# Side-chain replacements in a minibinder against a Fis family regulator

The site on this Fis family transcriptional regulator posed a problem of mixed chemistry. Its helices and loops placed greasy side chains close to acidic and basic ones, so a binder had to cover nonpolar surface while accommodating the charges around it. The starting point was a helical minibinder of 70 residues. All structures and binding outcomes described here were computed, not measured.

Target sequence: MNRKRNGGRYASGKASAKATLLPPTLESVRSLSLRNHLALAALRAGSGNGHLLSDLIRVLYLAWYLREAGFGAVDHRLFTEAAEALERSAARATADDVWQVSPDDAGILERLLALHDEQLGSTPVGVMLGAQRRLLRFAGSDRKTPWQDAGP

Starting binder: MEREEEFFLRMAREIRNPESRRRFERMIRRMFRNIRDEGFDPDDPRDRRRLARLIIIAFLFYDLLLEEEQ

Predicted structure:
């Protein structure tokens, strides 16, 4: 089985130890940022879909884990507000097939994307890979959202 | 709530890797089973919010599984 051969080794960056200490390439940062901002623009216009909504949800969780790792200084309430914005849109999407975000919620999500743009430009690739693995393990579990339990 | 679970089980059919698809389906069934076992009142705003959070996690997991396949 390929699972045994890989051993759950997403830290494949060991083969490129130097590269994992550096932020992603400028091209990768620009591509990810554009993708995220286009997803929000589509939802503003009411032309979103599940993949675009998922892109923004991924940003929410990645940005949180990167903040916990020390990248990006922001009040944790941004994450509570952004989660609520996405919850509203996701509930409408799955119940009513309405793939839209309100102007007020879009403003909150714009602040999240700005934070994440900064993170993408400054966070070592190894830390980014670790955050993505934390997300996968969290999403496959019964745990609550991580910022819900965050203390002062 | 059956509608939302069915939505994600249909969405799972777009996952090409059979192991990833089964992982997603198990997670979806477990999440919705847990919320049913805790008692879900569709008229209670707190329960509707719990459902919305579950939907968020389902979208997140779907996206991460698809990205992992690349």
């Amino acid at each position: 089985m390929n699972r045994k051969r890989n051993g759950g080794r997403y830290a494949s960056g060991k083969a490129s130890a130097k590269a994992t200490l550096l932020p992603p390439t400028l091209e990768s940062v620009r591509s990810l940022s554009l993708r995220n901002h286009l997803a929000l623009a589509a939802l503003r216009a009411g032309s979103g879909n599940g993949h675009l909504l998922s892109d923004l949800i991924r940003v929410l969780y990645l940005a949180w884990y990167l903040r916990e790792a020390g990248f990006g200084a922001v009040d944790h309430r941004l994450f509570t507000e952004a989660a609520e914005a996405l919850e509203r849109s996701a509930a409408r999407a799955t119940a009513d097939d309405v793939w839209q975000v309100s102007p007020d919620d879009a403003g909150i999500l714009e602040r999240l994307l700005a934070l994440h743009d900064e993170q993408l430009g400054s966070t070592p690739v190894g830390v980014m890979l670790g955050a993505q693995r934390r997300l996968l393990r969290f999403a496959g579990s019964d745990r609550k959202t991580p910022w819900q339990d965050a203390g002062p | 709530m059956e509608r939302e679970e069915e939505f994600f089980l249909r969405m799972a059919r777009e996952i090409r890797n059979p192991e990833s698809r089964r992982r997603f389906e198990r997670m979806i069934r477990r999440m919705f089973r847990n919320i049913r076992d805790e008692g879900f009142d569709p008229d209670d705003p707190r329960d509707r919010r719990r459902l919305a959070r579950l939907i968020i996690i389902a979208f997140l997991f779907y996206d991460l599984l698809l990205e992992e396949e690349q």

Each step modified the parent sequence, meaning the best design so far, and was compared with it. Replacements were always in the binder and were discarded unless noted. Residues belong to the binder except where attributed to the target.

## Step 1: R53M and L60F

Arg53 formed a salt bridge with target Glu87, while Leu60 lay against target Ile57, Arg58, Tyr61 and Leu135. Owing to R53M and L60F, the modelled complex weakened greatly. The salt bridge disappeared, Phe60 lacked contact with target Ile57 and Tyr61, and the binder shifted, pulling Phe7 and Phe8 off target Thr94. Either the lost charge or the bulkier ring could have been responsible.

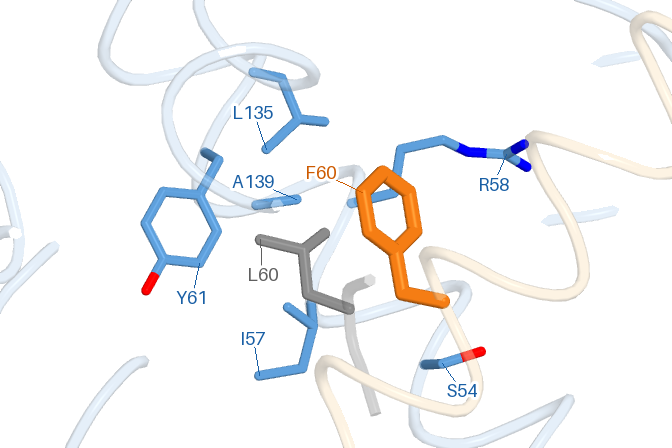
L60F beside target Ile57, Arg58, Tyr61 and Leu135, with the old side chain gray, the new one orange and target residues blue. Only one of the repeated predictions is pictured each time, with dashes for its possible hydrogen bonds; a bond that most other predictions lack is treated as absent in the text.

## Step 2: R23H and L60M

Arg23 had no stable partner, and Leu60 occupied the largely nonpolar patch around target Ile57 and Leu135. Under the R23H/L60M variant, interaction with the target was predicted to be disfavoured. His23 also found no partner, while Met60 exchanged target Arg58 for Phe138. A flexible methionine may have filled this patch less well than leucine.

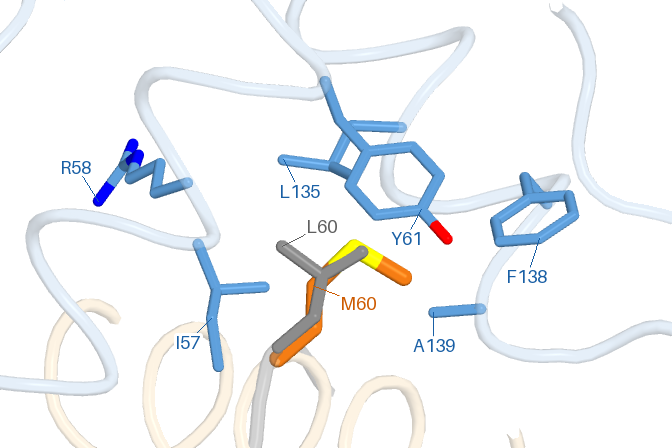
L60M with target Ile57, Arg58, Tyr61, Leu135 and Phe138.

## Step 3: F8Y, Y62K and D63S

Phe8 rested on target Thr94, Tyr62 grazed target His51, and Asp63 paired with target Arg58 while sitting near the target's like-charged Asp55. With F8Y, Y62K and D63S, predicted affinity fell. Tyr8 gained a hydrogen bond to target Thr94, but Phe7 and Phe59 lost that residue, and Lys62 and Ser63 contributed little contact. The new bond apparently did not offset the thinner packing.

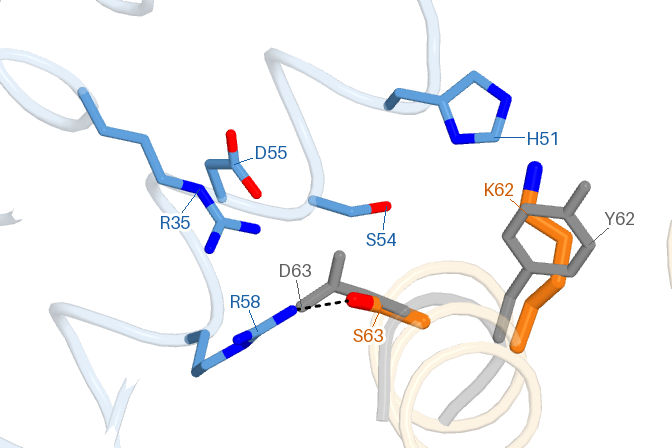
D63S and Y62K near target His51, Ser54, Asp55 and Arg58.

## Step 4: E19L and L60E

Glu19 made no lasting contact, whereas Leu60 covered target Ile57, Tyr61 and Leu135. Against the target, E19L and L60E made for a far worse predicted binder. No reliable bound arrangement emerged. The cost of burying a carboxylate among nonpolar groups was a plausible cause, even with target Arg58 nearby.

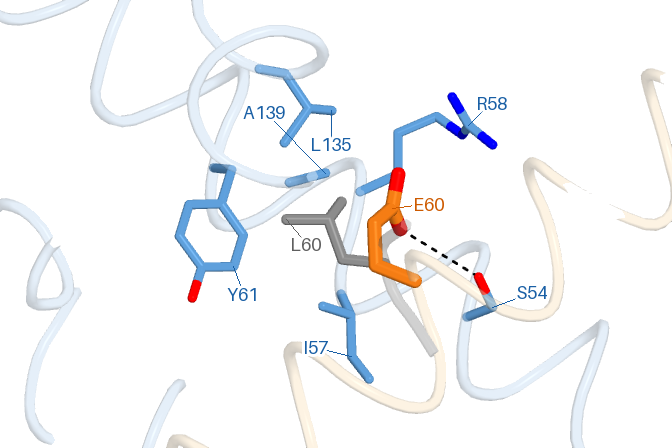
L60E with target Ile57, Arg58, Tyr61 and Leu135.

## Step 5: R3Y, E4Q and E19Y

Arg3 and Glu4 only brushed target Thr94 and Ala95, and Glu19 had no regular partner. There was reason to expect that R3Y, E4Q and E19Y made binding weaker. Gln4 settled against target Thr94, and neither tyrosine engaged the target. These contacts did not explain the decline.

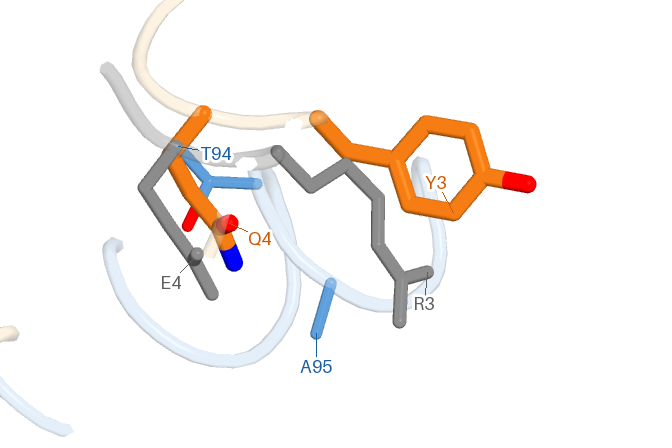
E4Q and R3Y beside target Thr94 and Ala95.

## Step 6: R23Q, A52E and D63E

Arg23 was unengaged, Ala52 touched target Glu87, and Asp63 lay between target Asp55 and Arg58. Owing to R23Q, A52E and D63E, the computed complex weakened sharply. Glu52 put a negative charge beside target Glu87, while Glu63 paired with target Arg35 but remained near the target's Asp55. The salt bridges from Arg53 to target Glu87 and from Arg30 to target Asp142 both vanished. Repulsion between acids probably contributed.

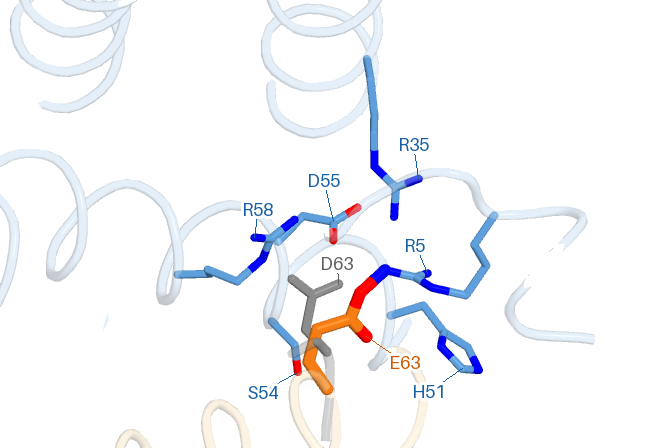
D63E among target Arg35, Ser54, Asp55 and Arg58.

## Step 7: I56G, L60I and L66S

Ile56 sat against target Ile57, Leu86 and Glu87, Leu60 filled the adjoining patch, and Leu66 skimmed target His51. Under the I56G/L60I/L66S variant, the modelled interaction was strongly disfavoured. Gly56 kept almost no contact, Ile60 lost target Arg58, and Ser66 was unengaged. Phe59 also lost target Ile57, Ala90 and its backbone hydrogen bond to target Ser54. Glycine likely left a cavity and may have loosened the binder's third helix.

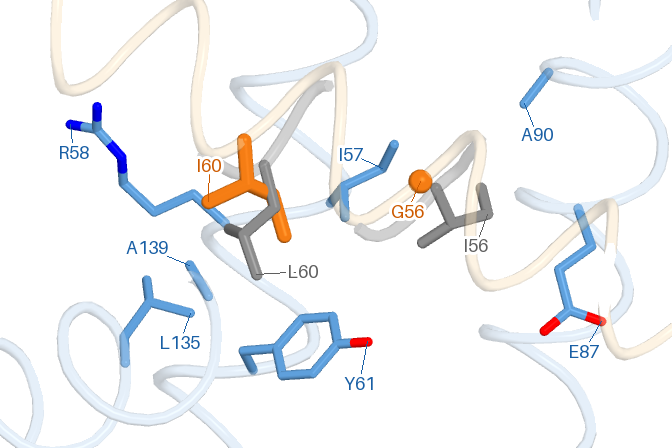
L60I and I56G with target Ile57, Tyr61, Glu87 and Leu135.

## Step 8: R3N, I56Y and L64F

Arg3 was peripheral, Ile56 fitted beside target Ile57 and Leu86, and Leu64 met target Leu135 and Leu136. With R3N, I56Y and L64F, predicted affinity fell steeply. The complex could not be modelled with confidence. Two added rings may have overcrowded the contact face.

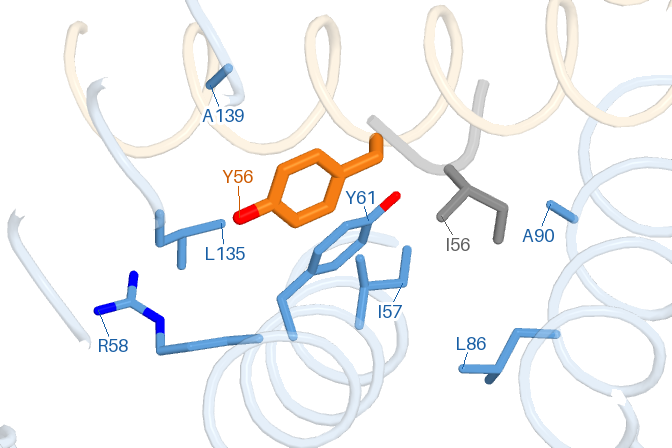
I56Y with target Ile57, Tyr61, Leu86 and Ala90.

## Step 9: M27F and I56F

Met27 lightly touched target Ala139, and Ile56 contacted target Ile57, Leu86 and Glu87. Against the target, M27F and I56F made for a worse binder in the prediction. Phe27 found no partner. Phe56 reached additional target residues, Tyr61 and Ala83, but the binder moved, and Ile55 and Phe59 both lost target Ala90. The ring seemed to gain contacts at its neighbours' expense.

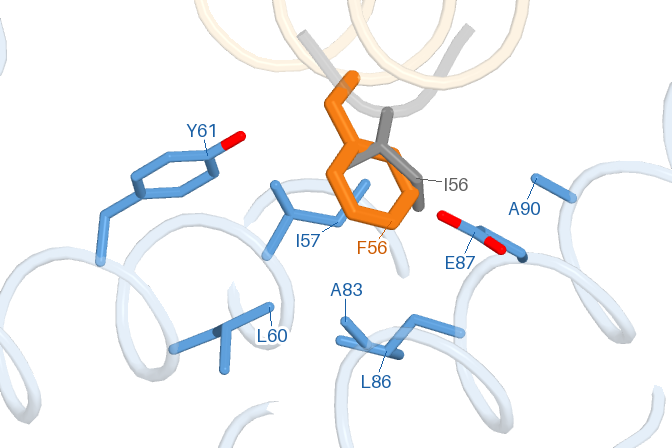
I56F with target Ile57, Tyr61, Ala83, Leu86 and Glu87.

## Step 10: R3L and A52N

Arg3 grazed target Thr94 and Ala95, and Ala52 rested on target Glu87. There was reason to expect that R3L and A52N left binding about as strong as before. Leu3 made no persistent contact, while Asn52 stayed against target Glu87. Unlike the earlier glutamate, the neutral amide brought no like charge, which may explain why it was tolerated.

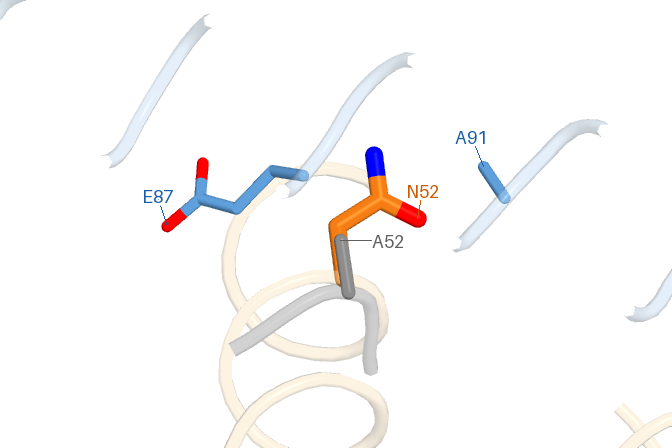
A52N beside target Glu87 and Ala91.

## Step 11: R30N, F59Q and L60V

Arg30 paired with target Asp142. Phe59 nestled among target Gly50, Leu53, Ile57, Ala90, Thr94 and Trp99, and Leu60 extended that packing to target Leu135. Owing to R30N, F59Q and L60V, the predicted complex weakened severely. No dependable binding geometry was found. A charge pair and much nonpolar surface had been removed together, so no single cause could be assigned.

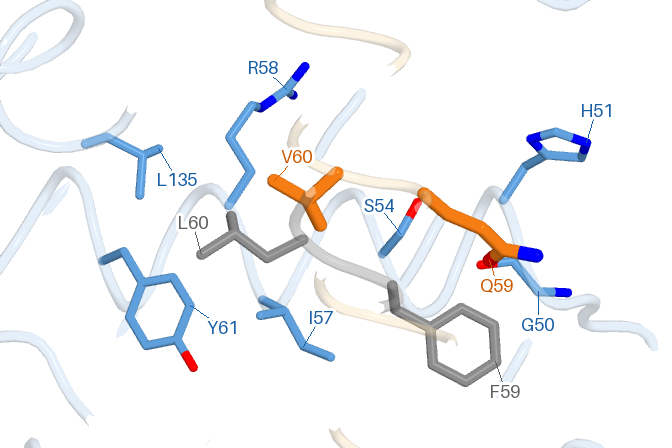
F59Q and L60V with target Gly50, Ser54, Ile57, Tyr61 and Leu135.

## Step 12: R53K and L64D

Arg53 formed its salt bridge with target Glu87, and Leu64 lay on target Leu135 and Leu136. Under the R53K/L64D variant, interaction was predicted to be disfavoured. Lys53 left that bridge for a hydrogen bond to target Gln148. Asp64 paired with target Arg58 but lost the target's Leu135. The new polar contacts were apparently poor substitutes for the old bridge and packing.

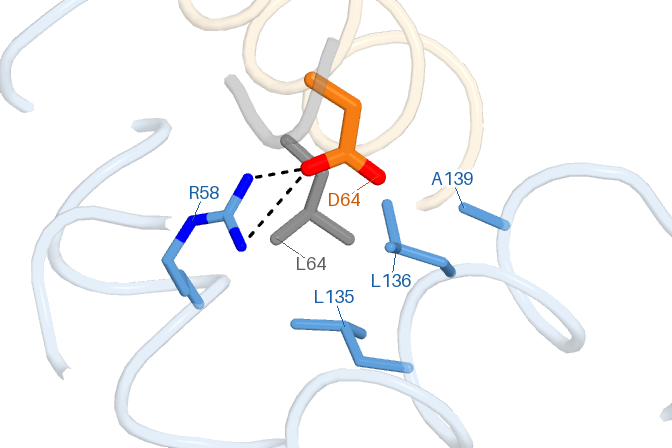
L64D with target Arg58, Leu135 and Leu136.

## Step 13: F59K and L65F

Phe59 filled the hollow around target Leu53, Ile57 and Ala90, whereas Leu65 had no consistent contact. With F59K and L65F, computed affinity fell sharply. The binder could not be placed reliably. As with glutamine at position 59, a polar group probably suited this hollow poorly, although neither replacement was tested alone.

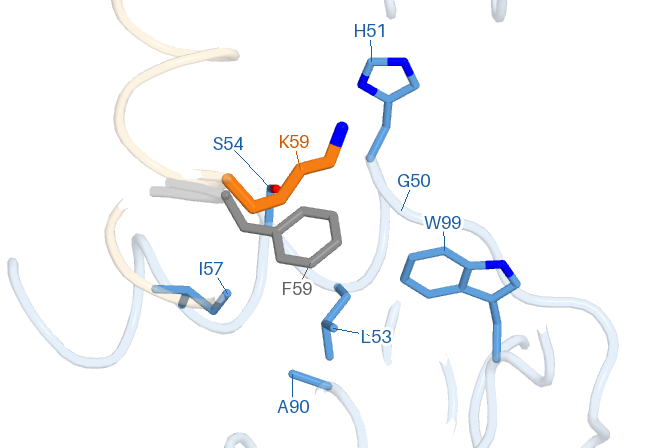
F59K among target Gly50, Leu53, Ile57, Ala90 and Trp99.

## Step 14: R3K and I57K

Arg3 brushed target Thr94 and Ala95, and the binder's Ile57 scarcely reached target Tyr61. Against the target, R3K and I57K made for a better predicted binder, which became the parent sequence. Lys3 rested on target Ala95. Lys57 lay along target Phe138 and hydrogen-bonded to the backbone of target Ser141 and Arg143. Lysine plausibly suited this boundary between helix and loop because its hydrocarbon stem could pack while its amine reached carbonyl oxygens, though R3K may also have contributed.

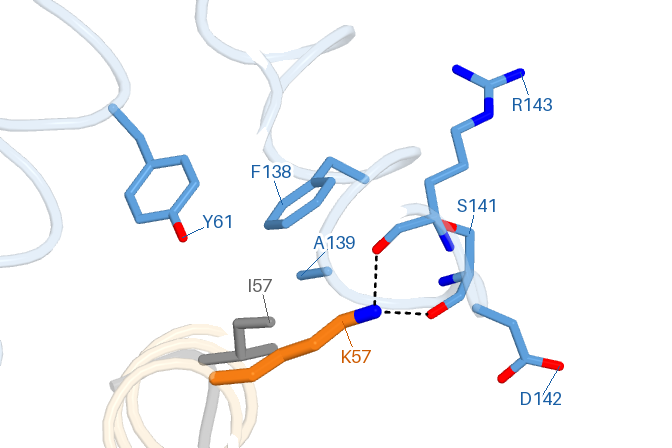
I57K with target Tyr61, Phe138, Ser141 and Arg143.

## Step 15: I55L and I56E

Ile55 touched target Ala90, and Ile56 lay against target Ile57, Leu86 and Glu87. There was reason to expect that I55L and I56E made binding much weaker. Leu55 extended to target Ala91. Glu56 hydrogen-bonded to target Tyr61 but lost the target's Leu86 and approached its Glu87. As in step 6, repulsion from that acid was a likely cost.

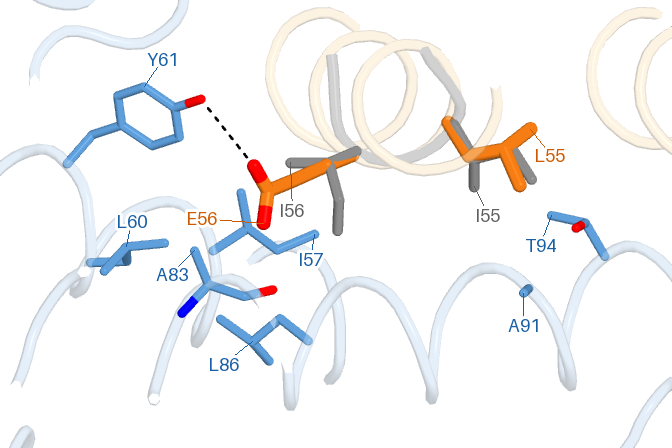
I56E and I55L with target Ile57, Tyr61, Leu86 and Ala91.

## Step 16: M27R and Y62F

Met27 had no stable contact in this parent sequence, and Tyr62 grazed target His51. Owing to M27R and Y62F, the modelled complex strengthened, and both replacements were carried forward. Arg27 hydrogen-bonded to the backbone of target Ala139 and Ser141, and Phe62 settled onto target His51. A second long, basic donor at the loop and closer ring packing may both have helped, despite a few contacts lost elsewhere.

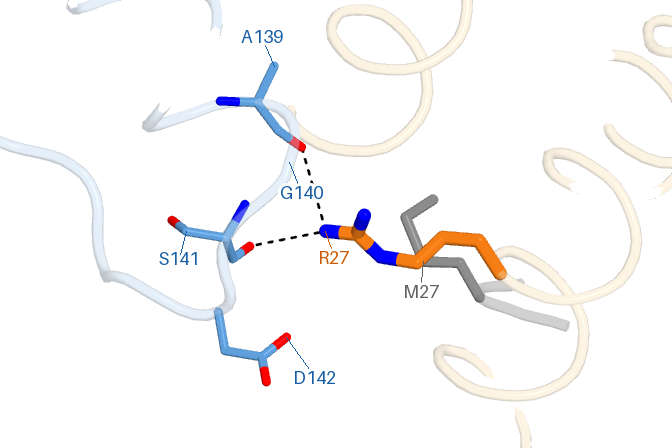
M27R beside target Ala139, Gly140, Ser141 and Asp142.

## Step 17: R27Y, F59N and F61V

Arg27 held the target backbone at Ala139 and Ser141, Phe59 filled its hollow, and Phe61 skimmed target Ala139. Under the R27Y/F59N/F61V variant, predicted interaction was heavily disfavoured. Val61 contacted target Ala139, but Tyr27 lost the hydrogen bonds and Asn59 made only a backbone hydrogen bond to target Ser54. The binder shifted, probably because it had lost both its aromatic anchor and one hold on the loop.

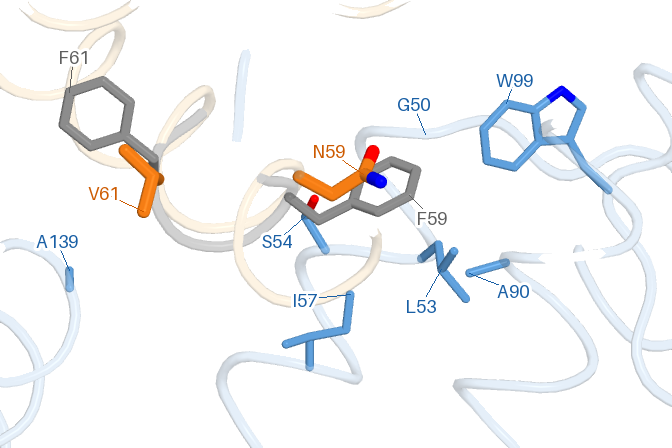
F59N and F61V with target Leu53, Ser54, Ile57, Ala90 and Ala139.

## Step 18: I55L, I56V and D63A

Ile55 met target Ala90, Ile56 met target Ile57, Leu86 and Glu87, and Asp63 paired with target Arg58 close to the target's Asp55. With I55L, I56V and D63A, predicted affinity rose, and this variant became the parent sequence. Leu55 again reached target Ala91, Val56 retained target Ile57 and Glu87, and Ala63 rested on target Ser54. Relief of repulsion and snug nonpolar packing may have outweighed the lost salt bridge. Both I55L and removal of this acid (as D63S) had also appeared in poorer variants, so the credit belonged to the combination.

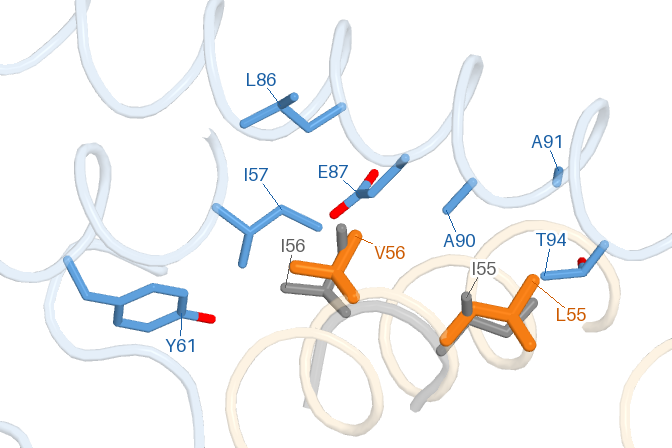
I56V and I55L with target Ile57, Glu87, Ala90 and Ala91.

## Step 19: E14D, P42E and L66M

Glu14 hydrogen-bonded to target His51, Leu66 leaned on the same ring, and Pro42 sat unengaged in a loop. Against the target, E14D, P42E and L66M made for an essentially unchanged predicted binder, and the parent sequence was retained. Asp14 kept the hydrogen bond, Met66 made lighter contact, and Glu42 found no partner. Phe59 lost its backbone hydrogen bond to target Ser54, apparently at little net cost.

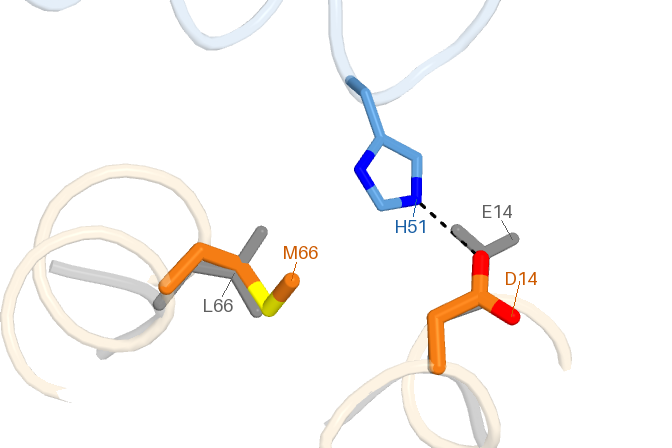
E14D and L66M around target His51.

## The final design

The best design came from step 18 and carried R3K, M27R, I55L, I56V, I57K, Y62F and D63A. It was predicted to bind far better than the starting design, with a confidently modelled interface.

Final binder: MEKEEEFFLRMAREIRNPESRRRFERRIRRMFRNIRDEGFDPDDPRDRRRLARLLVKAFLFFALLLEEEQ

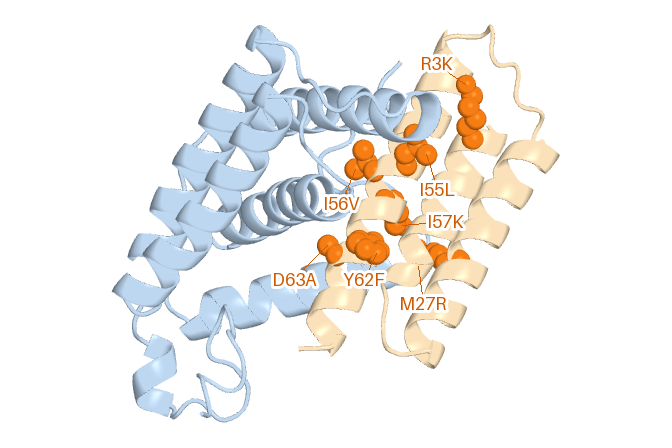
The whole final complex, with the target pale blue, the binder pale orange and side chains that differ from the start as orange spheres.

## What this target wants from a binder

Because replacements always came in groups, these preferences are inferences. The predictions favoured a nonpolar core on the binder's third helix: phenylalanine at 59 in the hollow by target Leu53, Ile57 and Ala90, leucines at 60 and 64 against target Leu135, and compact branched side chains at 55 and 56. Phe7 and Phe8 extended this surface over target Thr94, while Glu14, Phe62 and Leu66 surrounded target His51.

At the rim, the predictions favoured long, basic side chains. Arg27 and Lys57 donated hydrogen bonds to the target backbone between Ala139 and Arg143, Arg30 paired with target Asp142, and Arg53 paired with target Glu87. Alanine served at 63, and in the final model Glu67 supplied the salt bridge to target Arg58.

The predictions argued against polar or charged residues at 59, every alternative tried at 60, a ring or an acid at 64, glycine or rings at 56, and acids at 52 or 56 beside target Glu87. An added contact was seldom enough when the core packing was disturbed or like charges were brought together.